The target is citrate lyase acyl carrier protein, from bacteria: MKIASCGTIESNDCLITIKKNHETKIDIESIVYDQFKDQIEKVIQDTLKEMKMHNVHVHIQDKGALDYTIRARLITAIERMEEDHA

The starting binder is a nanobody (VHH): QVQLVESGGGMVQPGGSLRLSCAASGFTFSKYAMHWVRRAPGKGPEWVSTISMGGRYKSYADSVEGRFTISRDNAKNTLYLQMNSLKPEDTALYYCAKEGLQSDDGLFDYWGQGTQVTVSS

The predicted pose of the binder on its target:
């Protein structure tokens, strides 16, 4: 089972961990969870759709990351996971 | 050690174009996402654009979308920013940045010296 990550748990960043899974699952930990859970989930879902990524477990530990940061970390994590398949 | 050297800045009239380059060394360029960040006079850093490790996925700030194009050549360890339809508010020092561990802006860990872009009316 391949697992990859990208990011940090520092302010204004997020740490994304991804692995293959039997279905897509998105687990969100965020310091702004109550206010922004749906927006964080949407950025993750939109990015997975753009990359045609299916059957992955995404875990995000968010410390106030902006949408462009979440997207960038997730793309890098996915590319790292897929690089190990080559 | 990581080294990033930006070039290609200059003075242009509104509506003009410039192409920025960033020469990278000291790390495996193709294993990292890369970014352009700018700092206007008296302001903090503003994220401009991001490109994924293989160059397939790109993102832009709303203020530059449709006008700027990020690209990379992994064989030459070079990052590019094509800037079209330039506006006075694009005046800034432009830095390329390596995706990395930690920075004040959360996403970037190393910056070059920057290249100045001045758009004067």

The site is mostly helical. The target's Y68, T69, R71, A72, R73, I75, T76, E79, R80 and E83 form its main surface, with E50 and M51 on one flank and the strand and loop residues C6, G7, T8, E10 and D13 on the other. The nanobody's CDR1 reaches E83, CDR2 lies across R71, I75 and E79, and CDR3 covers the area around R73 and T76. Numbering is sequential along each chain and follows no antibody scheme. All structures and binding outcomes here are computed predictions, and none has been measured experimentally.

The first round makes E99T in CDR3 of the starting design. The binder's glutamate forms a salt bridge with the target's R73, and both hydrogen bonds to T76 and rests against it. Predicted binding is weaker, so the starting design remains the current lead. The variant cannot be placed reliably on the target, but threonine plausibly lacks both the reach and the charge to engage an arginine from here.

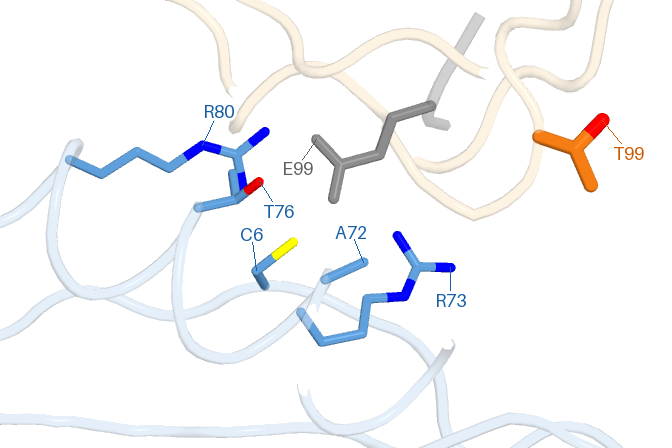
E99T laid onto the earlier pose, with the old side chain gray, the new one orange, and target residues including R73, T76 and R80 blue. Only one of the repeated predictions is pictured each time, with dashes for its possible hydrogen bonds; a bond that most other predictions lack is treated as absent in the text.

Next comes G106R, at a CDR3 glycine whose backbone hydrogen bonds to the target's R73. The variant is inferior by the score and is dropped. Its binding geometry is uncertain, though a long, positive side chain could crowd the loop or repel R73.

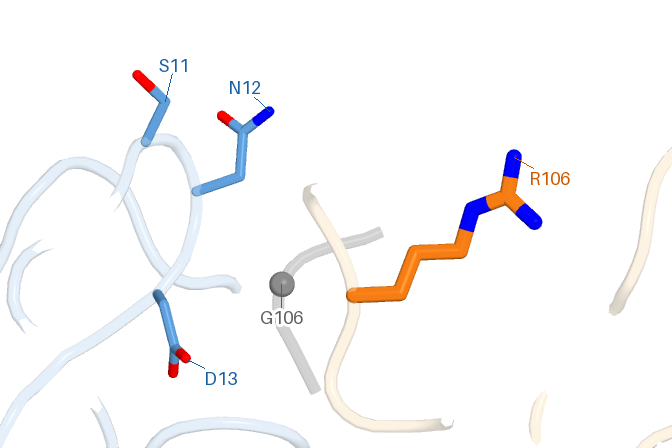
G106R beside the target's S11, N12 and D13.

E99Y puts an aromatic ring in place of the glutamate that engages the target's R73 and T76. The mutation is predicted to diminish binding, and E99 stays. No dependable complex emerges. Since both a small and a large neutral residue fall short, the negative charge is probably part of what matters.

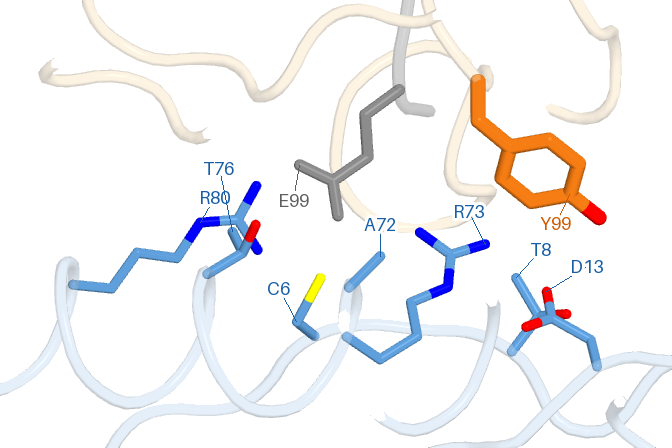
E99Y laid onto the earlier pose, near the target's D13, R73, T76 and R80.

L107V shortens a CDR3 leucine that nestles against the target's Y68, T69, A72 and R73. This is expected to reduce affinity, and leucine is kept. The variant's placement is too uncertain to read contacts from, but valine may be too short to span that patch.

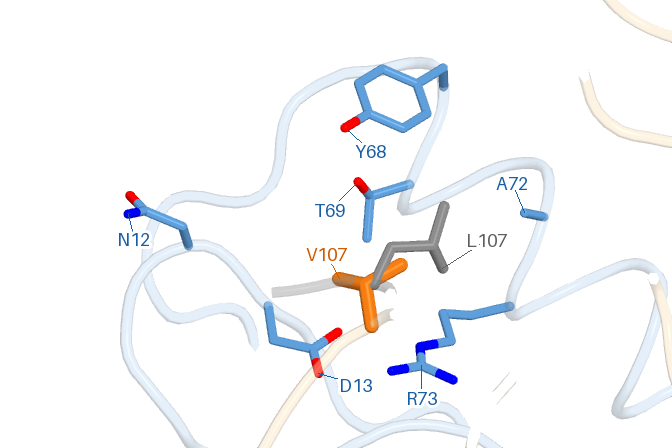
L107V with the target's Y68, T69, A72 and R73.

The next round pairs G54S and K58E in CDR2. G54 only grazes the target's E79, while K58 makes a backbone hydrogen bond to R71. Predicted binding is much stronger, and the double mutant becomes the current lead.

S54 now hydrogen bonds to E79 through both backbone and side chain, and E58 keeps the bond to R71. Elsewhere, the binder's M53 settles against the target's R80, and its D104 comes close to the like-charged E10 of the target. A hydroxyl suits a carboxylate partner, and removing a lysine near R71 may ease repulsion, but the round cannot apportion the credit.

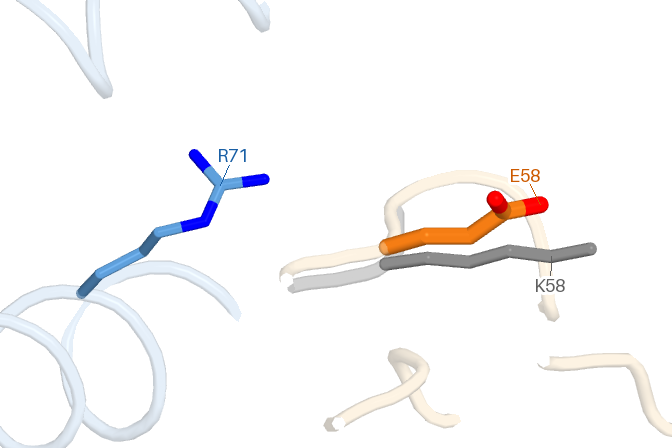
K58E next to the target's R71.

On that background come S54Y and S103E. S54 is hydrogen bonded to the target's E79, and S103 in CDR3 just brushes E10. By the score the pair is far inferior, and neither is kept. Y54 leans on E79 without the hydrogen bonds, and E103 only skims the target's G7 and T8. The binder's Q102 gains a hydrogen bond to the target's S5, but E99 loses the salt bridge it makes with R80 in the current lead. The lost polar contacts are a likely cost, although either mutation could be responsible.

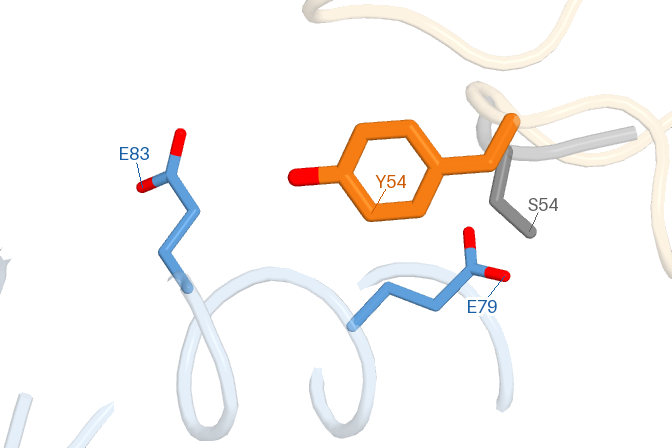
S54Y with the target's E79 and E83.

E58I puts a hydrophobic side chain at the CDR2 position whose backbone bonds to the target's R71. Predicted binding is essentially unchanged, and the current lead keeps E58. Isoleucine makes the same backbone bond, which suggests that a negative charge is not needed here.

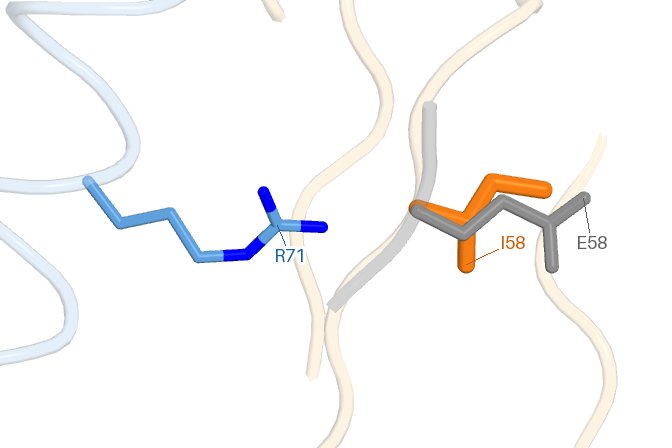
E58I next to the target's R71.

L107H replaces the leucine that now lies against the target's Y68, T69 and R73. Affinity is expected to fall, so the mutation is set aside. Histidine leaves that patch and makes only glancing contact with the target's E10. The binder's E99 loses its hold on T76, and D104 moves away from E10. A polar ring seems a poor substitute for leucine's nonpolar surface, with effects that spread through CDR3.

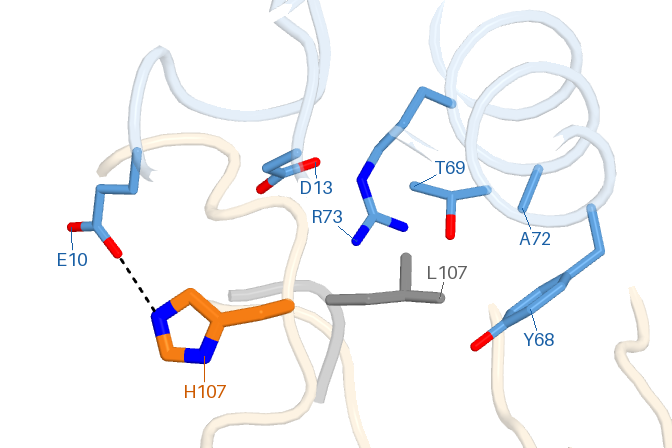
L107H among the target's E10, Y68, T69 and R73.

L101G removes a CDR3 side chain that scarcely reaches the target's T8 and R80. The mutation is predicted to boost binding and joins the current lead. G101 has only marginal contact with the target's G7, T8 and R73, so the contacts do not explain the gain. Glycine may simply let the loop settle more comfortably.

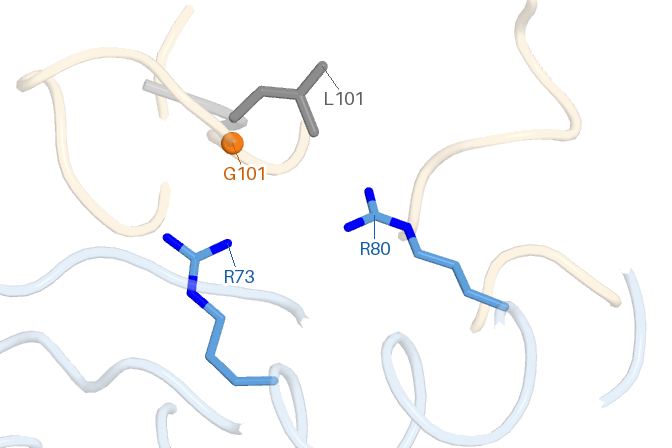
L101G with the target's R73 and R80.

K31H and S52R are then made together. K31 in CDR1 lies against the target's E83 and forms a salt bridge with it, while S52 in CDR2 hydrogen bonds to E79. Predicted binding is far weaker, and both are discarded. There is no trustworthy arrangement to inspect. A mostly neutral histidine could forfeit the salt bridge, and arginine could crowd the interface, but the two effects are not separated here.

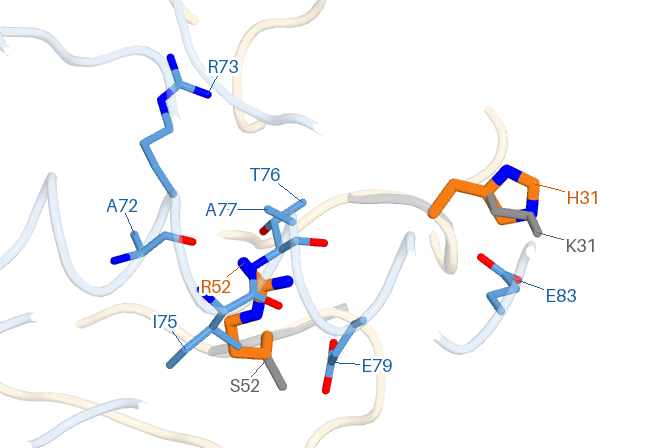
S52R and K31H laid onto the earlier pose, facing the target's I75, T76, E79 and E83.

G100K adds a long, charged side chain to another CDR3 glycine whose backbone bonds to the target's R73. The variant is far inferior by the score, and G100 stays. K100 keeps the backbone bond and gains a salt bridge with the target's E10, while E99 gains one with R73. However, the binder's G106 loses its bond to R73, and L107 lifts off Y68 and T69. The new charge pairs apparently cannot pay for unseating the rest of the loop.

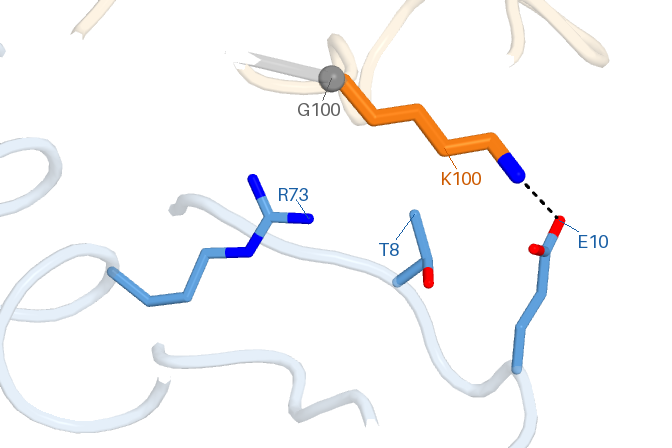
G100K with the target's T8, E10 and R73.

A33P in CDR1 is combined with D104R in CDR3. A33 makes faint contact with the target's T76, and D104 presses against the similarly charged E10. Together they are expected to reduce affinity sharply, and the current lead stands. P33 sits against T76, while R104 forms no salt bridge with E10 and merely grazes T8. The binder's E99 pairs with R73 but loses T76 and R80. Proline may be displacing E99, though the arginine could also be disturbing CDR3.

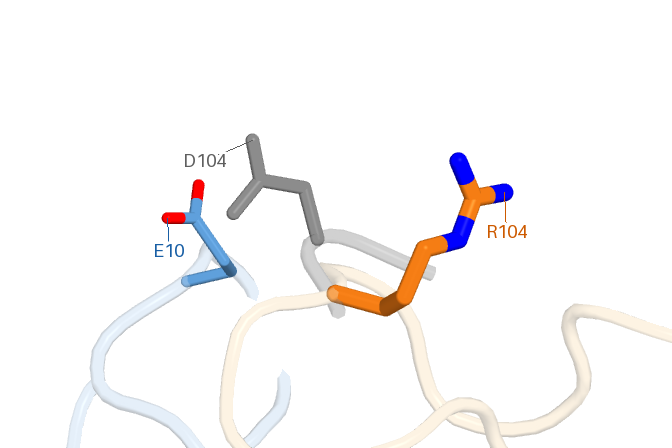
D104R beside the target's E10.

S52R is now made alone, replacing the serine that hydrogen bonds to the target's E79. Predicted binding is much weaker, so serine is retained. The complex is again poorly defined. This mutation is damaging even without K31H, probably because arginine is too large for the space, however attractive its charge looks beside E79.

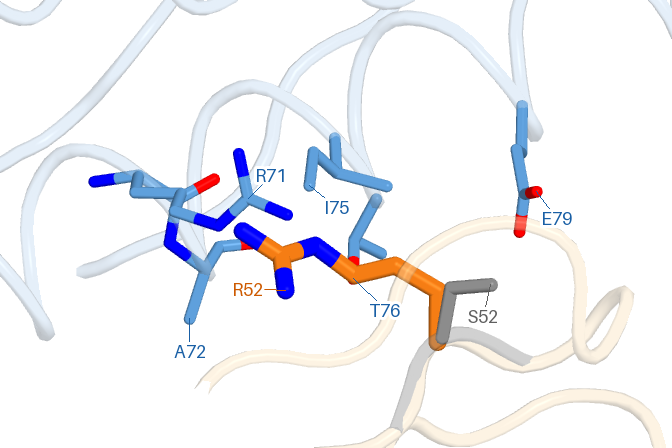
S52R laid onto the earlier pose, near the target's A72, I75, T76 and E79.

The following round couples Y57F with E99Y. Y57 in CDR2 rests on the target's E50, M51 and I75, while E99 holds T76 and forms a salt bridge with R80. The pair is predicted to diminish binding greatly and is not carried forward. The nanobody has no clear position on the target. E99Y was already unfavorable alone on an earlier background, which makes it a suspect without clearing Y57F.

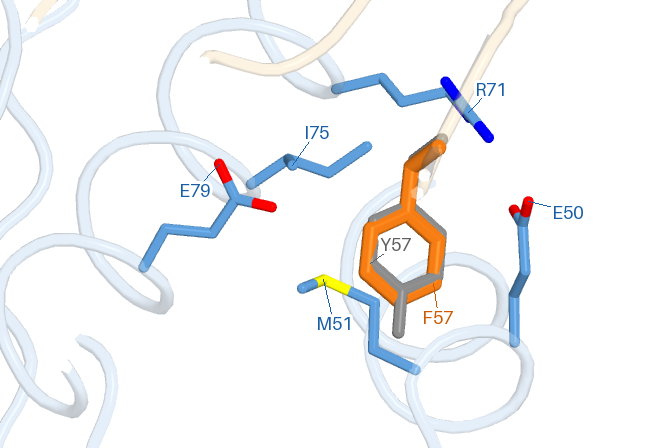
Y57F with the target's E50, M51, R71, I75 and E79.

S54N and Y57F change the serine bonded to the target's E79 and the tyrosine lying on E50, M51 and I75. This variant is inferior by the score, and the current lead is unchanged. N54 preserves the hydrogen bonds and also lies against E79, and F57 meets the same residues as tyrosine. The contacts offer no explanation, and the cost could lie with either the larger amide or the missing ring hydroxyl.

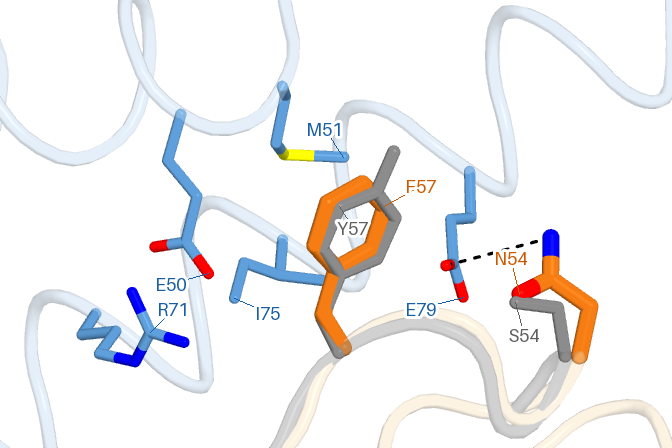
Y57F and S54N facing the target's E50, M51, I75 and E79.

M53H alters a CDR2 methionine that bonds to the target's E79 through its backbone and lies along E79 and R80. Predicted binding is far weaker, and methionine stays. With no reliable structure for the variant, one can only suggest that a flexible chain follows those long side chains better than a rigid, polar ring.

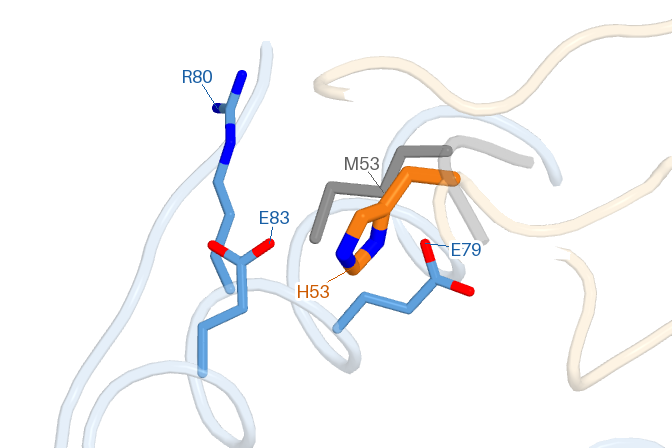
M53H with the target's E79, R80 and E83.

D104G removes the CDR3 aspartate that sits against the target's E10. The mutation is expected to enhance affinity and is taken into the current lead. G104 hardly contacts E10, so relief of repulsion between the carboxylates is a likely reason. D104R also removed the acid, but it added bulk and came with A33P, so glycine's small size or flexibility may matter as well.

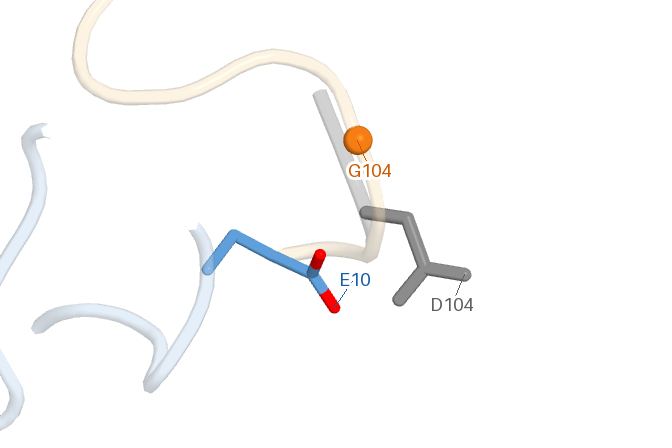
D104G beside the target's E10.

L107W enlarges the leucine that covers the target's Y68, T69 and R73. By the score it is far inferior, and L107 is kept. Tryptophan touches those residues plus A72 and makes a backbone hydrogen bond to the target's D13, while E99 gains a salt bridge with R73. These added contacts do not account for the loss, though fitting so large a ring may strain the loop.

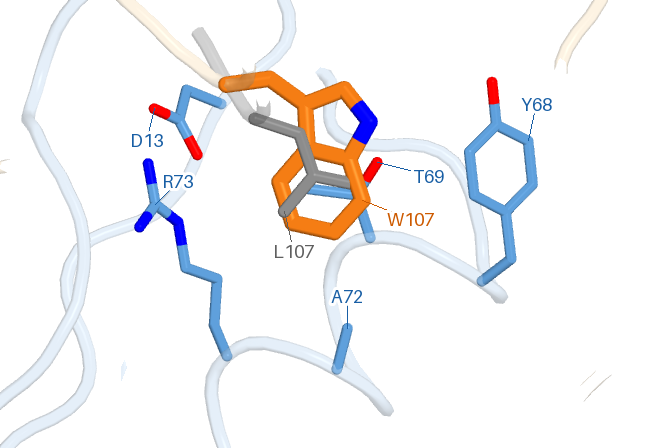
L107W among the target's D13, Y68, T69, A72 and R73.

The best design overall carries G54S, K58E, L101G and D104G. Its predicted binding is far stronger than that of the start, and its interface is modelled with confidence.

Its sequence is: QVQLVESGGGMVQPGGSLRLSCAASGFTFSKYAMHWVRRAPGKGPEWVSTISMSGRYESYADSVEGRFTISRDNAKNTLYLQMNSLKPEDTALYYCAKEGGQSGDGLFDYWGQGTQVTVSS

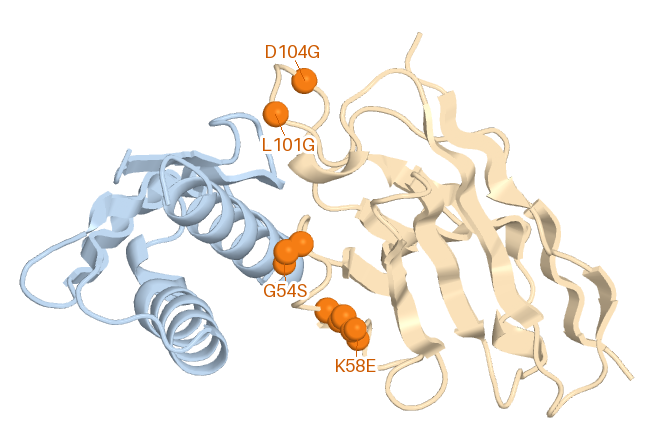
The final complex, with the target pale blue, the binder pale orange and the positions that differ from the start shown as orange spheres.

The predictions favor a binder that meets the target's E79 with small hydrogen bond donors in CDR2: serines at 52 and 54, with a flexible methionine at 53 lying along E79 and R80. Y57 supplies an aromatic ring for the target's E50, M51 and I75. Position 58 holds R71 through its backbone and accepts glutamate or isoleucine about equally. The binder's K31 pairs with E83, its framework W47 rests on Y68 and its S59 on R71, although no single mutation tests these three.

In CDR3, the predictions favor glutamate at 99, reaching the target's T76 and a neighboring arginine, and glycines at 100 and 106, whose backbones hold R73. Position 107 is best served by a medium-sized aliphatic side chain against Y68, T69 and R73, with leucine preferred over valine, histidine and tryptophan. At 101 and 104, glycine is favored despite making little contact.

What the predictions disfavor is bulk at binder positions 52, 100 and 106, histidine at 53, loss of the acid at 99, and an acid at 104 beside the target's E10. An extra salt bridge or a broader contact is no guarantee of stronger predicted binding, especially when it pulls CDR3 away from the target's Y68, T69 or T76.